Tuning a minibinder against a Hymenobacter DUF3427 protein

The starting design is an 81-residue minibinder that lays two helices against a DUF3427 domain-containing protein from Hymenobacter. Every structure and every effect on binding described here comes from computation, not experiment.

Target sequence: MKTLTVMYRPSRTYTSDSLIVNKLYSRRDLRELFAINDATINTGVFRPKGTNSVWLFVTEEKAADKIQYKDKLEGDILKWQGQLSGRTDKLIMSHATEHIELLVFYRHSKREYPSAAFRYLGRFEYESHQAGKPTSFLLVVNKE

Starting design: SLAELEEEAGAHIDAIEYLLANNDDDEETDEKIYDVLVQTKQGLDGKFLSIAPALRAKLRRKYERLLAKYDRRMAKRAAQQ

Computed backbone of the complex, before any changes:
């Protein structure tokens, strides 16, 4: 007989259930859709409270004078640098075993789309990383 | 839960650091930094008081350093105008 926790009740949802692949979303759109007040949405990695989702906001074209070129979408593969602190590195690496989805919102530049929007690319999967500060990740689109 | 509060507190500090490290000197970025600074201070003076004391002290020290960096950013911009 399998032993299951009868009191297990995930209090979290998957925000991909409310999102449409290839549709444009600004941070304002997402704040309104999911009733988000948390100002940390203004970053590159955000986990909406009460969900099993992590949102990655990716802007490929960065100013050449600041951060080394690091984030690049090449077909189904996203080269992405994590947070400088490394705080979310373990979450990214273990997301699948923790039943957490990684959702990518992508734009080539801040001006590619109106209202500073991103194109929602759907779910991605952790593939590999190289240690560093920040850690460099390879993430692959989940076509399933 | 306590783990969730600790993660949230860390996320707030990370957000300030992220925004200050990113390049743009525009008013929109300044407003985003200010918004996170305000929410972070409210948290550190409220709901984050219950997190592990060592972590709380670490995050307060980081907050003070980042606030000072923000103040210098704003002073530099004022001097250039």

On the binder's first helix, His12, Ala15 and Tyr18 cover the patch around target Thr40 and Thr43, while Glu4, Glu8 and Asp14 form salt bridges with target Arg12, Lys49 and Arg87, respectively. On the second, Val36 and Gln39 rest on target Ala39. All mutations are in the binder, and each mutant is built on and compared with the running best, initially the starting design.

Tyr18 lies against target Thr43 and Gly44, and Lys47 sits near the like charge of target Lys49. What do Tyr18Arg and Lys47Glu do? Predicted affinity falls sharply, and no reliable bound arrangement emerges. Losing the aromatic ring may outweigh any relief of repulsion, though the two effects cannot be separated.

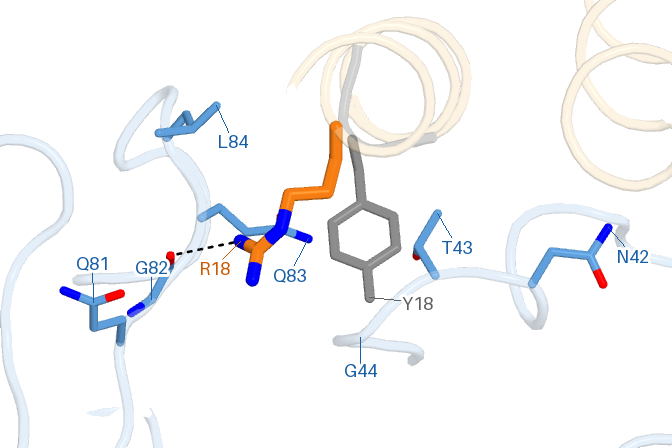
Tyr18Arg near target Thr43 and Gly44, with the old side chain gray, the new one orange and target residues blue. These views use one predicted model apiece and draw its polar contacts as dashes; the text counts only contacts that most of the models share.

How do Glu17Arg and Ala21Val fare, given that Glu17 leans on target Leu84 and Ala21 has no lasting contact? Predicted binding is essentially unchanged, and neither is kept. Arg17 only grazes target Ser85, Val21 finds no partner, and Glu4 loses its bridge to target Arg12, suggesting that the lost contacts matter little.

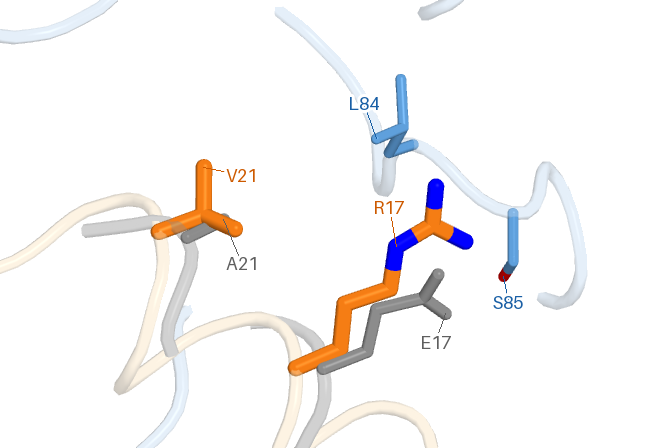
Glu17Arg and Ala21Val with target Leu84 and Ser85.

Asn22 has no regular partner, while Val36 meets target Ala39. What follows from Asn22Val and Val36Phe? The pair is expected to hurt badly, leaving the binder's placement uncertain. Phenylalanine may be too bulky for the space beside target Ala39.

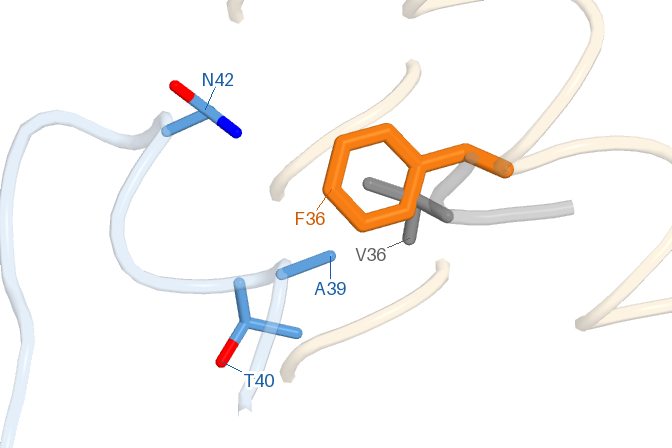
Val36Phe with target Ala39, Thr40 and Asn42.

What about Gly10Lys and Asp35Glu, where the old residues just brush target Arg87 and Ala39, respectively? Predicted affinity rises, making this the running best. Lys10 lies along target Arg87, and Glu35 bridges to target Arg31, rests on Ala39 and hydrogen-bonds to Asn42. The added reach of both side chains plausibly outweighs contacts lost with target Arg12 and Gly44.

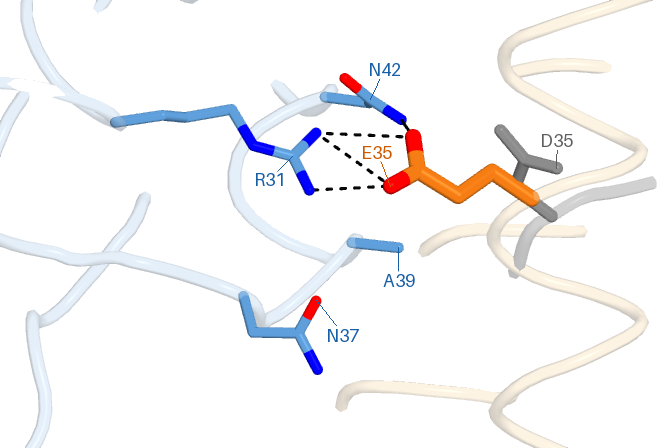
Asp35Glu with target Arg31, Ala39 and Asn42.

With Glu35 engaging those target residues and Asn23 free in the loop, what do Asn23Gln and Glu35Tyr bring? Predicted binding is reduced. Gln23 stays free, while Tyr35 touches target Ala39 and hydrogen-bonds to the target backbone at Asn37. That probably fails to replace the salt bridge.

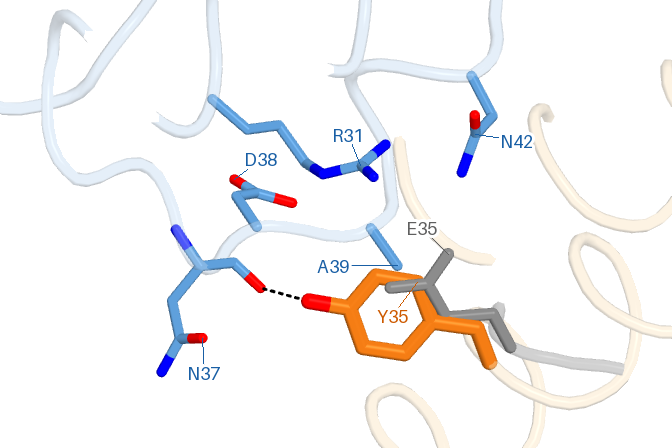
Glu35Tyr with target Arg31, Asn37 and Ala39.

Tyr18 now covers target Thr43, and Asn22 skims target Lys66. Do Tyr18His and Asn22Trp make a difference? Predicted affinity hardly moves, so the running best stands. His18 grazes target Gln83 and Leu84, and Trp22 holds no contact. New contacts from Leu19, Lys32 and Gln39 to target Thr43, Asn42 and Asp38 may compensate for the tyrosine.

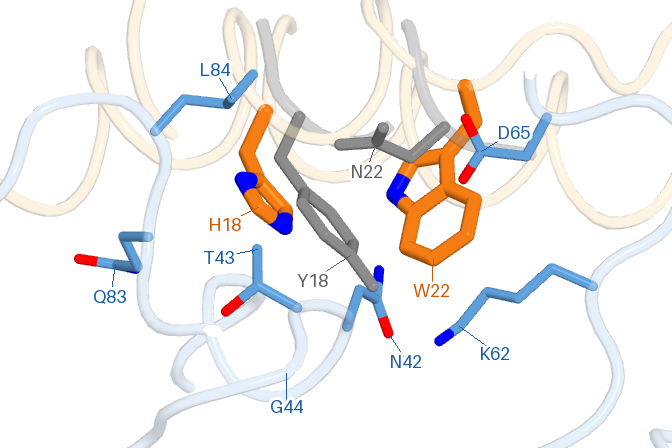
Tyr18His and Asn22Trp with target Thr43, Gln83 and Leu84.

Glu8 pairs with target Lys49 but lies near the negative target Asp38, and Lys10 contacts target Arg87. What is the effect of Glu8Met and Lys10Ala? Predicted binding is about the same, and both are left behind. Met8 loses touch with the target, and Ala10 scarcely reaches target Arg87. Attraction and repulsion vanish together and may cancel.

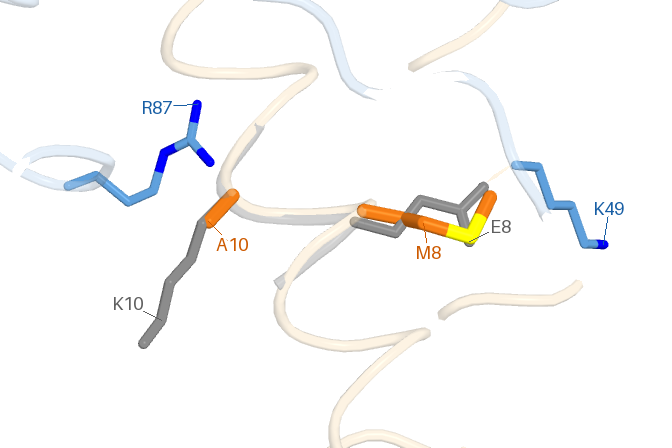
Glu8Met and Lys10Ala with target Lys49 and Arg87.

Val36 and Gln39 both touch target Ala39, and Gln39 hydrogen-bonds to the target backbone at Asn37 and Ala39. How do Val36Ile and Gln39Glu fare? They are predicted to destabilize the complex greatly, and no dependable structure results. Isoleucine adds bulk, while glutamate trades a hydrogen-bond donor for a charge near target Asp38; either could be responsible.

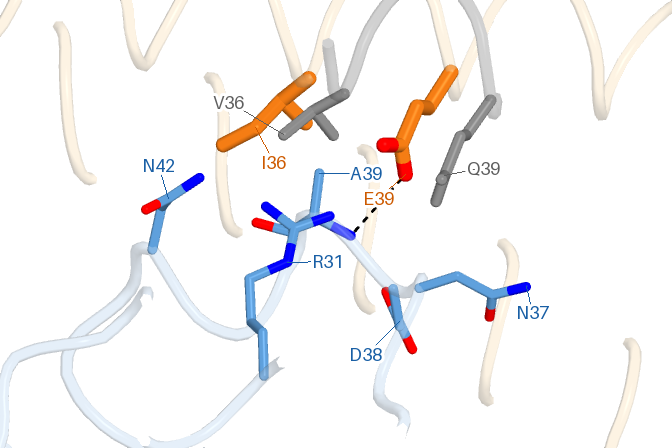
Gln39Glu and Val36Ile with target Asn37, Asp38 and Ala39.

What does Val36Met do alone at that contact with target Ala39? Predicted affinity drops steeply, and the binder cannot be placed reliably. Here the loss belongs to position 36. Together with the phenylalanine and isoleucine mutants, it suggests there is little room for anything larger than valine.

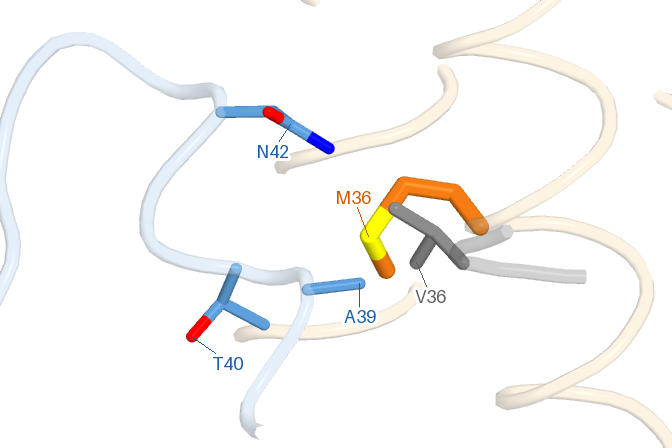
Val36Met with target Ala39, Thr40 and Asn42.

Ala21 makes no lasting contact with the target. What comes of Ala21Tyr? Predicted binding is improved, and this mutant becomes the running best. Tyr21 has no consistent partner in this structure either, so the contacts do not explain the gain.

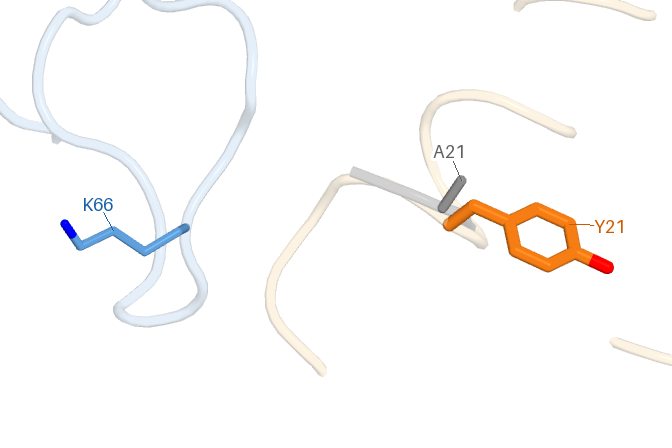
Ala21Tyr with target Lys66.

Glu35 bridges to target Arg31, and Gln39 holds the target backbone. What happens with Glu35Asp and Gln39Glu? Predicted affinity falls a long way. The shorter Asp35 loses the bridge and only brushes target Ala39. Glu39 keeps its bond to target Ala39 but loses the one to target Asn37 and brings a like charge close to target Asp38. Both mutations probably contribute.

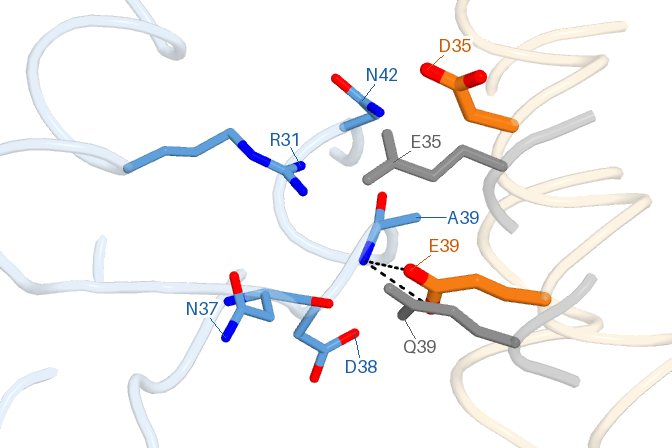
Gln39Glu and Glu35Asp with target Arg31, Asp38 and Ala39.

His12 rests on target Thr40, and Glu35 meets target Arg31 and Ala39. How do His12Thr and Glu35Gln compare? They are expected to hurt. Thr12 still contacts target Thr40, and Gln35 hydrogen-bonds to target Asn42, while Gln39 shifts a hydrogen bond from target Asn37 to Asp38. Glutamine has glutamate's length without its charge, so the missing salt bridge is a likely cause.

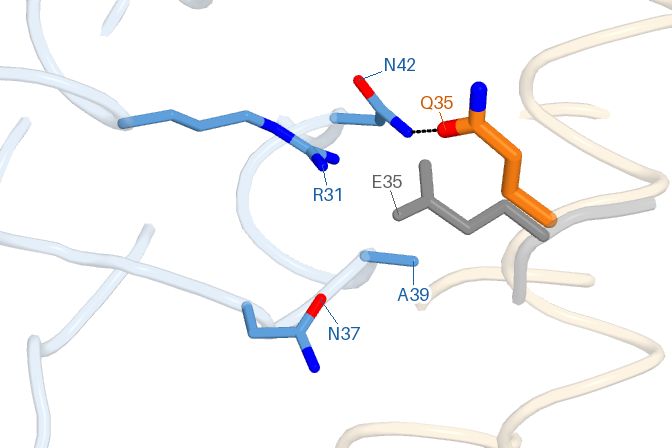
Glu35Gln with target Arg31, Ala39 and Asn42.

Ala15 sits against target Thr40, while Lys32 touches target Asn42 near the positive target Arg27. What do Ala15His and Lys32Ser produce? Predicted binding is greatly reduced, with no trustworthy arrangement of the complex. A histidine ring may not fit where a methyl group did, although the serine could share the blame.

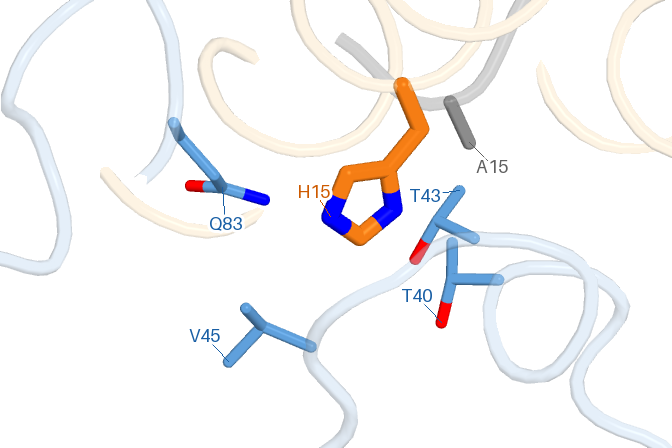
Ala15His with target Thr40, Thr43 and Val45.

What if Tyr18Asn and Gln39Ile replace the ring on target Thr43 and the amide bonded to the target backbone? Predicted affinity falls heavily. Asn18 contacts target Gln83 instead, and Ile39, whose side chain cannot hydrogen-bond, merely skims target Ala39. Lys10 also leaves target Arg87. Gains elsewhere, including Leu19 on target Thr43, apparently cannot cover these losses.

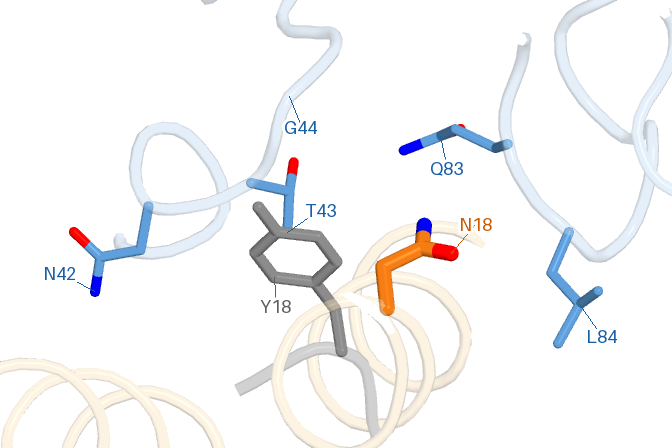
Tyr18Asn with target Thr43, Gln83 and Leu84.

Asn22 currently lacks a steady partner, and Lys32 lies on target Asn42 near target Arg27. What results from Asn22Leu and Lys32Ala? The pair is predicted to stabilize the complex and joins the running best. Ala32 keeps the contact with target Asn42, and Leu22 grazes target Lys66. Asp14 gains a hydrogen bond to target Gln83, and Tyr18 reaches target Leu84. Relief of charge repulsion is a plausible reason, though neither mutation is tested alone.

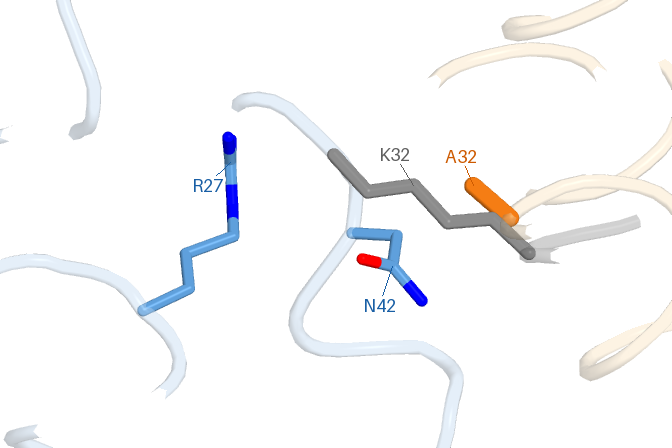
Lys32Ala with target Arg27 and Asn42.

With Tyr18 spanning target Thr43 and Leu84, and Leu19 just reaching target Asn42, how do Tyr18His and Leu19Tyr fare? Predicted binding is much reduced. His18 retains only target Thr43, Tyr19 presses on target Asn42, and Glu7 stops packing against target Arg87. Histidine was tolerated earlier, when Leu19 moved onto target Thr43, so replacing both residues may be the problem.

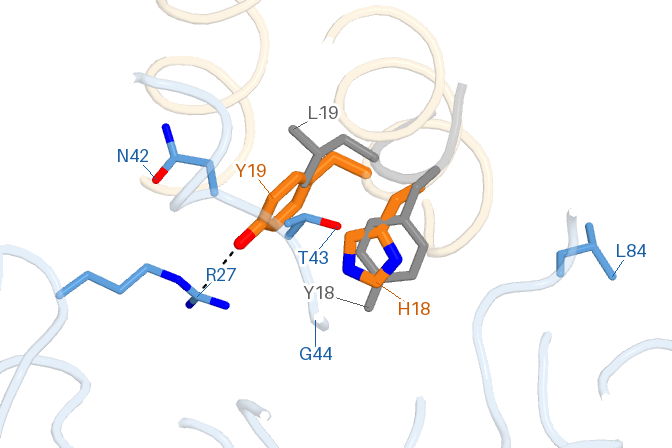
Tyr18His and Leu19Tyr with target Asn42, Thr43 and Leu84.

Ala15 faces target Thr40, and Leu22 lightly touches target Lys66. What do Ala15Arg and Leu22Gln do? They are expected to hurt severely, and the binder finds no convincing position. As with histidine, a large side chain at position 15 may hold the helix away from the target.

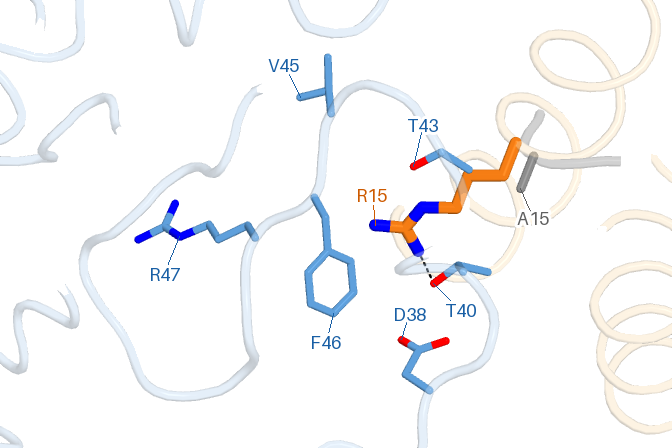
Ala15Arg with target Thr40, Thr43 and Arg47.

What about Leu22Arg and Gln39Tyr, which alter the light contact with target Lys66 and the amide holding the target backbone? Predicted affinity declines sharply. Arg22 still grazes target Lys66, and Tyr39 spreads over target Asn37, Asp38 and Ala39 without the hydrogen bonds, while Tyr18 loses target Leu84. Broader packing seems a poor substitute for those bonds.

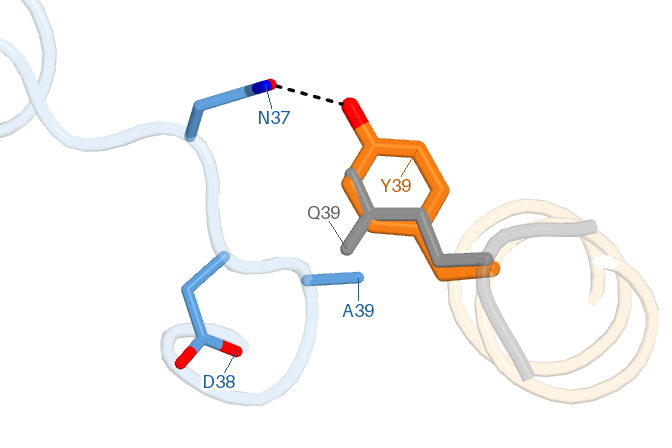
Gln39Tyr with target Asn37, Asp38 and Ala39.

The best design overall carries Gly10Lys, Ala21Tyr, Asn22Leu, Lys32Ala and Asp35Glu. Its predicted binding is far better than that of the start, and its interface is modelled with confidence, with Tyr21 now resting on target Leu84.

Final design: SLAELEEEAKAHIDAIEYLLYLNDDDEETDEAIYEVLVQTKQGLDGKFLSIAPALRAKLRRKYERLLAKYDRRMAKRAAQQ

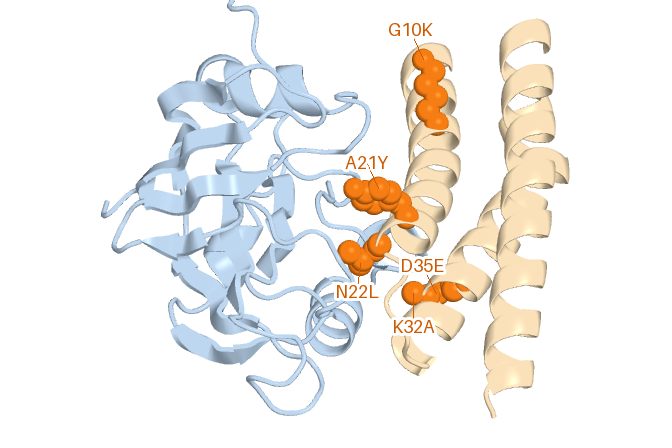
The final complex, with the target pale blue, the binder pale orange and side chains that differ from the start as orange spheres.

Against this target, the predictions favor a close fit of the second helix around target Ala39. That means glutamate at binder position 35, with both the length and the charge to pair with target Arg31, a compact valine at 36, and glutamine at 39 to hydrogen-bond to the target backbone. A small neutral alanine appears to suit position 32, near target Arg27.

On the first helix, they favor alanine at 15 against target Thr40 and tyrosines at 18 and 21 over the patch formed by target Thr43 and Leu84. Acidic binder residues complete the modelled interface, with Glu7 and Asp14 pairing with target Arg87, and Asp24 and Asp26 with target Lys110. The predictions argue most directly against enlarging position 36. On the evidence of paired mutations, they also discourage bulk at 15, shortening or neutralizing Glu35, replacing Tyr18 and Leu19 together, and acidic or hydrophobic side chains at 39.